# Fitting a nanobody to D-beta-hydroxybutyrate dehydrogenase

A glycine, with no side chain at all, sits between a leucine and an isoleucine on a helix of our target, D-beta-hydroxybutyrate dehydrogenase from Pseudomonadota.

Target sequence: MTSLNGKTALVTGSTSGIGLGIAQVLAQAGANIVLNGFGDSDAALAAIRAIGTEVINHAADMRNSKEIEAMFAVVHERFGALDVLVNNAGIQHVSPIETFDAQKWDDIIAINLSSGFHTTRLALPGMRTRNWGRIINIASVHGLVGSAGKSAYVAAKHGLVQHPVNRLNN

Starting nanobody: QVQLVESGGGMVQPGGSLRLSCAASGFPLRLAMNSWVRRAPGKGPEWVSTILGPDIFTNYADSVKGRFTISRDNAKNTLYLQMNSLKPEDTALYYCAALDVLEAELHWGQGTQVTVSS

A model of the two together, with the target as the first chain:
């Protein structure tokens, strides 16, 4: 069983649902956890603390690259490094393309696609310097899938499929 | 050497039921995000359902909600998909996938064929 003792993981969109579940698995392997999400994070923080590793939440809006940069600054200040990045944040809006709300389209692209670019560009330099890192794009499990009325979601997820997982280790 | 082997596919009439199994070796499924993905004739892959942990998270595509149930038996290291009220549009090759979150590795099975026709 792989140990992540002494490592730090960030999971975006992780105060509930599958993101929190991933964070719990990483914590059970020994990782310190950075959760990400708006609103009440008390239950999510408690769930990770019960496992016994350190945890914080950062409420960076994944649509906003400057907030993502600020989150990475906090992670580096608190933990020194980021070793595991899980790009999980995402939203879905189902509508025929001809009546699709343009703001919802932009939000889906910003959260589901652009946020993963920003987190990855901020994480990779340190991972390369240490020659160790894991980057998981959750879209890659579902990213070859399309359905009627999910055009923006599919576009964002298919962009992430080109880089589904990255391992940096020797 | 992680292996995922699907079974349980076959031919069934509309309204019928099937249970798919995915037996894993070389990796405990309880540590993975597990999914079922299907590929209908002439179409691309379609996500069906995901489970993470025994009681942490399950979710389903809208087209199968209320008809399909994903589950996992950690003692047998086996993922299941119970498919009820089957329709012709459920005809597809069904794959299981396991994302090893700790090693950042994605594993796929070979697929099992489900055919729903009169």
């Amino acid at each position: 069983m792989t140990s992540l003792n002494g490592k730090t993981a960030l999971v975006t969109g992780s105060t509930s649902g599958i993101g929190l579940g991933i964070a719990q698995v990483l914590a059970q392997a020994g990782a310190n956890i950075v959760l990400n999400g708006f609103g009440d994070s008390d239950a999510a923080l408690a769930a990770i603390r019960a496992i016994g590793t350190e945890v914080i939440n950062h409420a960076a809006d994944m649509r906003n690259s400057k907030e993502i940069e600020a989150m990475f600054a906090v992670v580096h200040e608190r933990f020194g490094a980021l070793d595991v990045l899980v790009n999980n944040a995402g939203i879905q809006h189902v509508s025929p393309i001809e009546t699709f709300d343009a703001q919802k389209w932009d939000d889906i692209i910003a959260i589901n696609l652009s946020s993963g670019f920003h987190t990855t560009r901020l994480a990779l330099p340190g991972m390369r310097t240490r020659n160790w890192g894991r980057i998981i794009n959750i879209a890659s499990v579902h990213g070859l899938v399309g359905s009627a009325g999910k055009s923006a979601y599919v576009a964002a997820k298919h962009g992430l499929v080109q880089h589904p997982v990255n391992r940096l280790n020797n | 050497q992680v292996q995922l082997v699907e079974s349980g596919g076959g031919m069934v009439q509309p309204g019928g039921s099937l249970r798919l199994s995915c037996a894993a070796s070389g990796f405990p499924l309880r540590l993975a995000m597990n999914s079922w993905v299907r590929r209908a004739p002439g179409k691309g892959p379609e996500w069906v359902s995901t489970i993470l942990g025994p009681d942490i998270f399950t979710n389903y595509a809208d087209s199968v909600k209320g008809r399909f149930t994903i589950s996992r038996d950690n003692a047998k290291n086996t993922l299941y998909l119970q498919m009820n009220s089957l329709k012709p549009e459920d005809t597809a090759l069904y794959y299981c996938a396991a994302l090893d979150v700790l090693e950042a590795e994605l594993h796929w099975g070979q697929g099992t064929q489900v055919t729903v026709s009169s």

Every structure and outcome here is a computational prediction, untested by experiment. Each step ranks a variant against the parent sequence, meaning the best design so far. Numbering runs sequentially along each chain, without an antibody scheme.

## 1. L106V

Problem: L106, in the binder's CDR3 loop, has no steady target contact. Would L106V strengthen the grip?

Solution: No, the predicted grip weakens, and no reliable pose emerges. The contacts do not explain why.

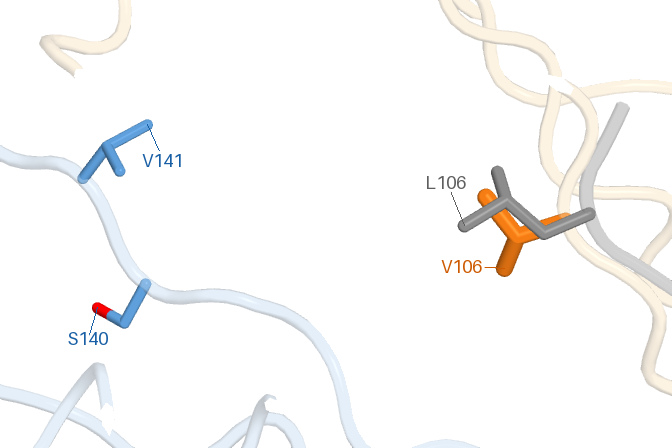
L106V near target S140 and V141, with the old side chain gray, the new one orange and target residues blue. The close-ups each come from a single predicted structure, whose polar contacts are dashed; the description keeps to bonds found in a majority of the models.

## 2. L52Y

Problem: L52, in CDR2, rests on target I18, I22 and that glycine, G21. What does L52Y do to engagement?

Solution: Weaker engagement is predicted, with an uncertain pose. Tyrosine may be too large to lie so close to the helix.

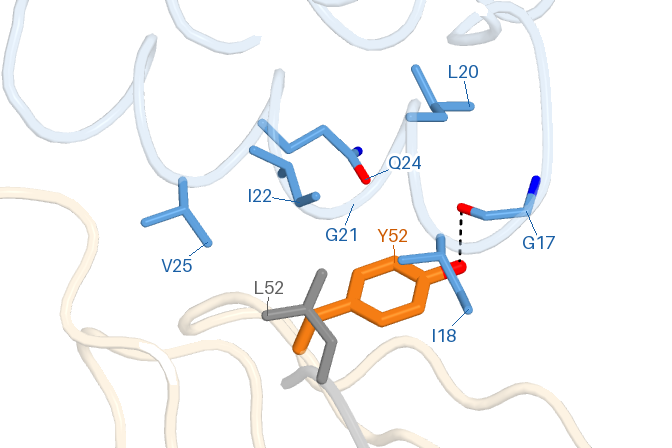
L52Y beside target I18, G21 and I22.

## 3. L99V

Problem: L99, in CDR3, meets I136 on a target strand. Is L99V harmful or helpful?

Solution: Harmful, apparently: the model cannot place the binder with confidence. The shorter valine may fail to reach I136.

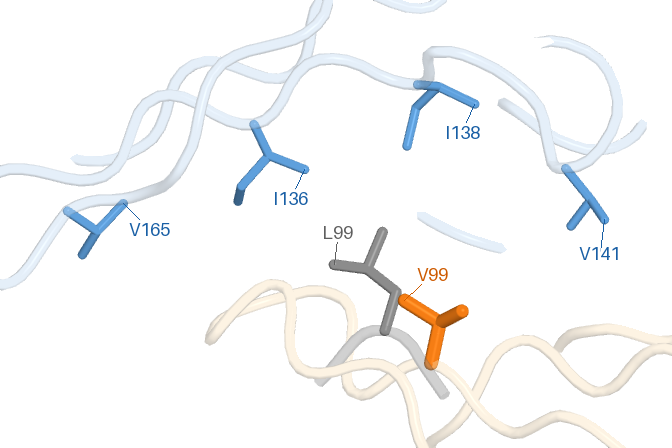
L99V with target I136, I138 and V141.

## 4. L52N and L106I

Problem: Binder L52 covers target I18, G21 and I22, while L106 has no steady partner. Would L52N with L106I tighten binding?

Solution: No, predicted binding weakens, with no dependable pose. Polar asparagine probably suits the greasy helix poorly, though either change could be responsible.

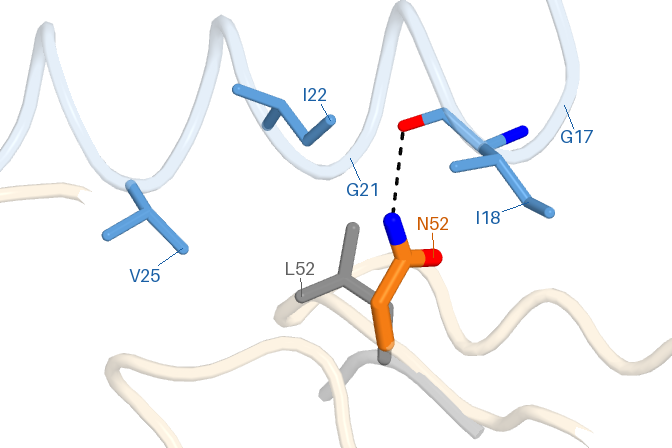
L52N facing target I18, G21 and I22.

## 5. A104D

Problem: A104, in CDR3, nestles against target R134, I136 and V165. What follows from A104D?

Solution: Expect weaker engagement. No clear pose forms. Despite the nearby arginine, this snug spot may lack room for aspartate and the water its charge needs.

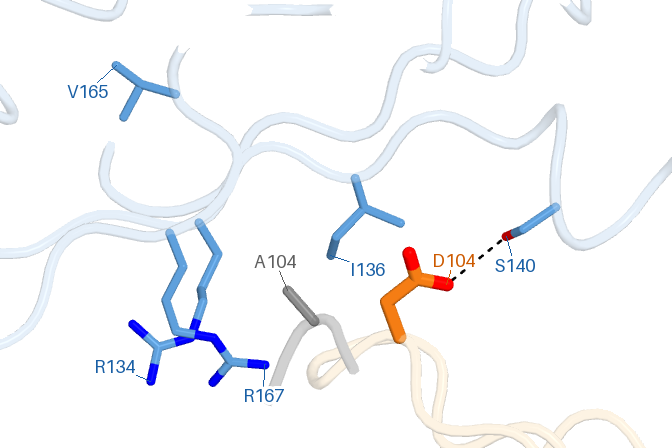
A104D among target R134, I136 and V165.

## 6. T50Y

Problem: T50, in CDR2, only grazes target I18. Does T50Y help or hurt?

Solution: It hurts in the model, leaving the binder's placement uncertain. The ring may be too big for the gap.

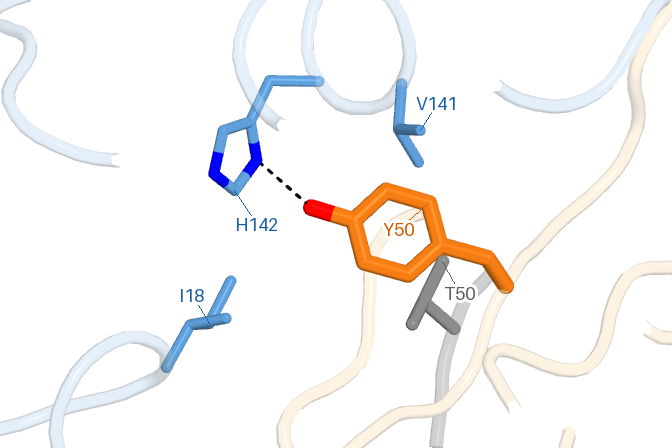
T50Y near target I18, V141 and H142.

## 7. L102V

Problem: L102, in CDR3, lies against target T2, L26 and A29. Would L102V strengthen the grip?

Solution: Yes, the predicted gain is large, and this becomes the parent sequence. The binder shifts, V102 settles on target L4, and binder F57 trades target I18 for L20 and G21. A smaller side chain may let the whole binder seat better.

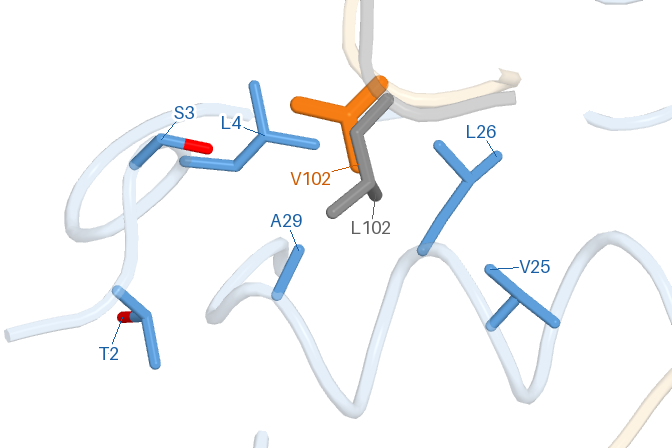
L102V with target T2, L4, L26 and A29.

## 8. M33L and D55G

Problem: M33, in CDR1, now brushes target I18, I22 and I138, while CDR2's D55 hydrogen-bonds to target Q24. How do M33L and D55G together affect engagement?

Solution: Predicted engagement falls. In a shifted pose, L33 presses on I18 and I22, but G55 has no steady partner, and binder P54 and F57 lose target Q24 and L20, respectively. Those losses may outweigh the new packing, though neither change is tested alone.

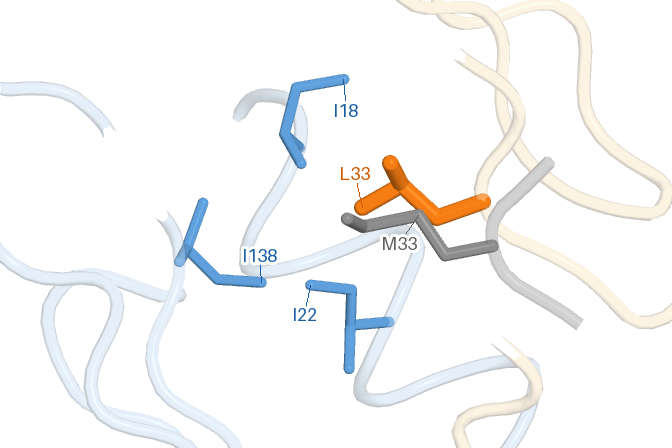
M33L beside target I18, I22 and I138.

## 9. V101L

Problem: V101, in CDR3, touches target V25, L26 and I136. Is V101L harmful or helpful?

Solution: Helpful, by prediction, so it joins the parent sequence. L101 lies on target I22 and V25, while binder F57 returns to target I18, leaving L20 and G21. Leucine's longer reach plausibly suits this nonpolar helix face.

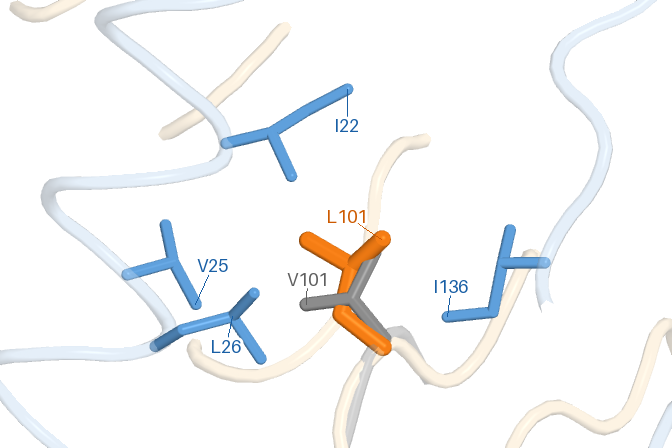
V101L among target I22, V25, L26 and I136.

## 10. L101K

Problem: Binder L101 sits against target I22 and V25. Would L101K improve the hold?

Solution: No, the predicted hold is far weaker, with no trustworthy pose. Burying lysine's charge among hydrophobic side chains is probably costly.

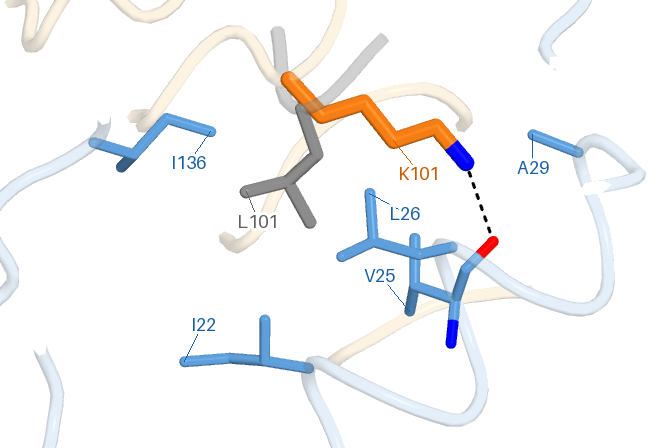
L101K near target I22, V25 and L26.

## 11. V102H

Problem: Binder V102 leans on target L4. What is the consequence of V102H?

Solution: Much weaker engagement is predicted. H102 touches target M1 and A29 and hydrogen-bonds to the T2 backbone. Binder M33 gains target I138, and binder E103 also bonds to T2. Despite these additions, the ring may push the binder into a poorer pose.

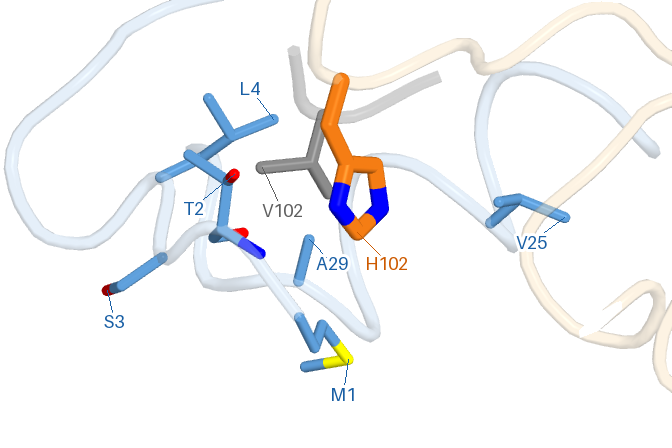
V102H with target M1, T2, L4 and A29.

## 12. L101N

Problem: Binder L101 contacts target I22 and V25. Does the similarly sized L101N help or harm?

Solution: It does great harm in the model, and no convincing pose appears. The amide likely gives up water without finding hydrogen-bond partners.

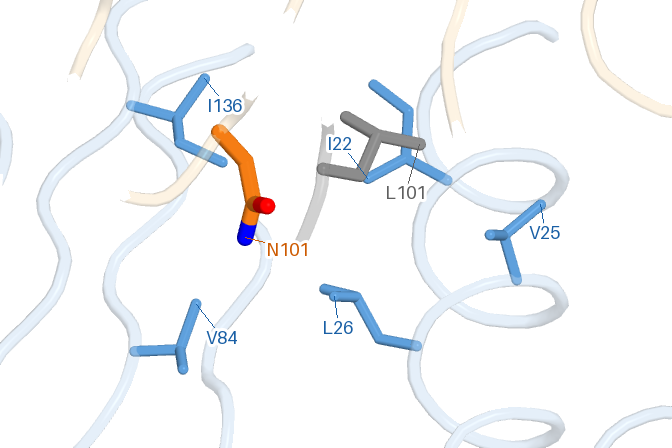
L101N, laid onto the parent sequence's pose, near target I22, V25 and L26.

## 13. L101W and V102A

Problem: Binder L101 meets target I22 and V25, and V102 meets target L4. Would L101W with V102A strengthen the grip?

Solution: No, the computed grip is far weaker. W101 spreads over target I22, L26, V86, I136 and I138. A102 touches target T2 and L4 and makes a backbone hydrogen bond with R134. The pose moves, perhaps to fit tryptophan's bulk, but the two effects cannot be separated.

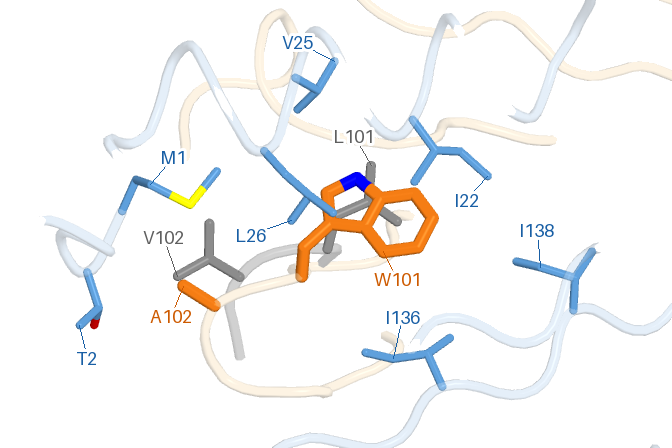
L101W and V102A with target T2, I22, L26 and I136.

## 14. V102N

Problem: Binder V102 rests on target L4. What does V102N mean for engagement?

Solution: Expect weaker engagement. N102 only skims its target neighbors, including L4, V25 and A29, although binder E103 gains a backbone hydrogen bond with target R134. Looser packing on L4 may be the cost.

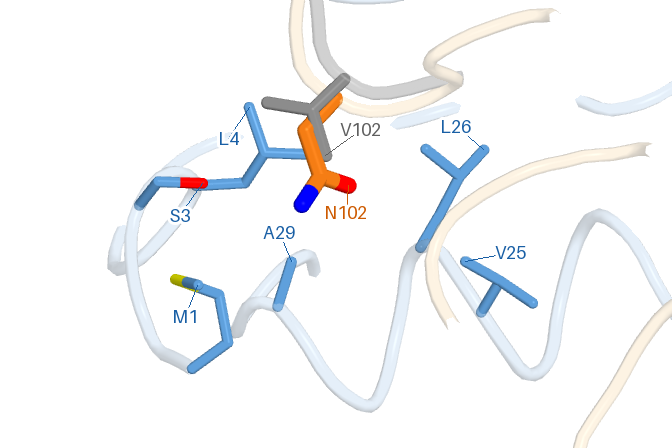
V102N beside target L4, V25 and A29.

## 15. L52F and V102H

Problem: Binder L52 covers target I18, G21 and I22, and V102 touches target L4. Is L52F with V102H harmful or helpful?

Solution: Very harmful, the model suggests. As the pose shifts, F52 keeps those helix contacts and adds target V25. H102 meets target M1 and A29 and hydrogen-bonds to the V25 backbone, while binder E103 bonds to target T2. V102H alone is already very damaging, so phenylalanine's effect is unclear.

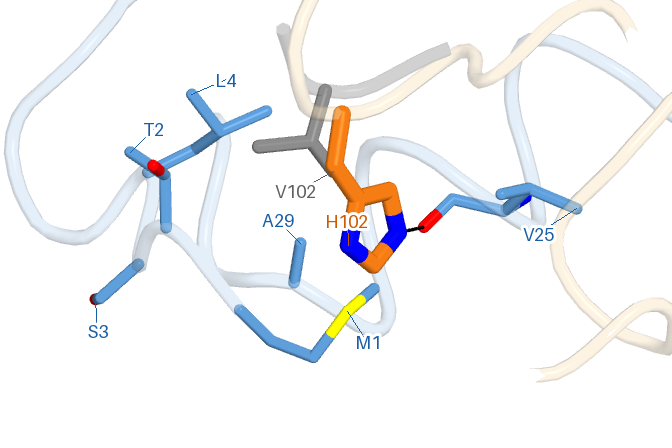
V102H near target M1, V25 and A29.

## 16. L101M

Problem: Binder L101 lies along target I22 and V25. Would L101M tighten the grip?

Solution: No, predicted binding stays roughly level, and the parent sequence stands. M101 keeps only V25, but in the shifted pose binder L31, V102 and E103 gain contacts with target Q28, T2 and R134, respectively. Flexible, nonpolar methionine seems a fair substitute.

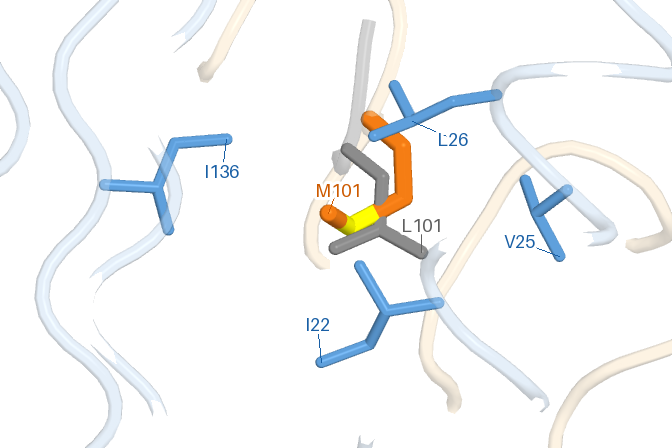
L101M with target I22, V25 and L26.

## 17. V102S

Problem: Binder V102 sits on target L4. How does engagement respond to V102S?

Solution: Little difference is predicted, so valine stays. S102 keeps L4 and adds a backbone hydrogen bond with target R134. The binder shifts, its F57 gaining target L20 and G21 and its E103 bonding to target T2. Small size may matter more here than hydrophobicity.

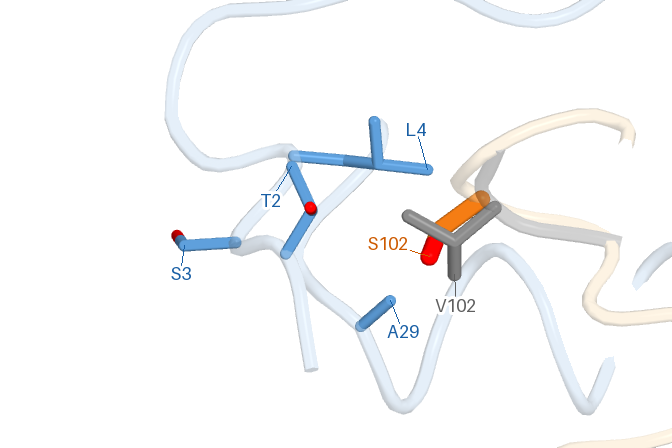
V102S beside target T2, L4 and A29.

## 18. L52V and L106E

Problem: Binder L52 contacts target I18, G21 and I22, while L106 has no steady partner. Is L52V with L106E helpful or harmful?

Solution: Helpful, by prediction, and both changes are kept. V52 holds the same three residues, and E106 has no lasting contact. The pose adjusts, bringing binder M33, T50 and D55 against target I138, I18 and Q24, respectively. Compact valine may let CDR2 sit closer, but neither change can be credited alone.

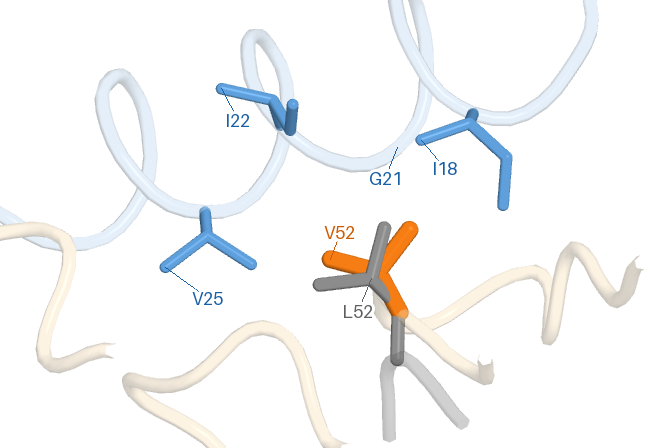
L52V facing target I18, G21 and I22.

## What this target wants

The best design carries L52V, V101L, L102V and L106E. It ranks far above the start, with a confidently predicted interface.

Final sequence: QVQLVESGGGMVQPGGSLRLSCAASGFPLRLAMNSWVRRAPGKGPEWVSTIVGPDIFTNYADSVKGRFTISRDNAKNTLYLQMNSLKPEDTALYYCAALDLVEAEEHWGQGTQVTVSS

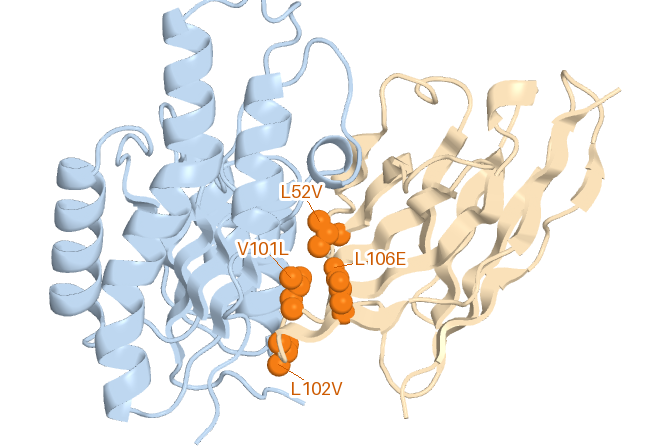
The whole final complex, target pale blue and binder pale orange, with side chains that differ from the start as orange spheres.

The predictions favor modest, mostly nonpolar side chains along the target helix. Binder V52 and F57 cover target I18 and G21, supported by binder M33, T50 and N59, while binder D55 hydrogen-bonds to target Q24.

In CDR3, they favor leucine or methionine at 101, against target V25, and a small residue such as valine or serine at 102, against target L4. Leucine is preferred to valine at 99. Little A104 fits against target R134 and I136, flanked by two acids that are never varied: E103 forms salt bridges with target R134 and R167, and E105 with R167.

The predictions argue against tyrosine at binder positions 50 or 52, charged or polar residues at 101, larger residues at 102, and aspartate at 104. They favor a close fit over extra bulk, even when that bulk touches more of the target.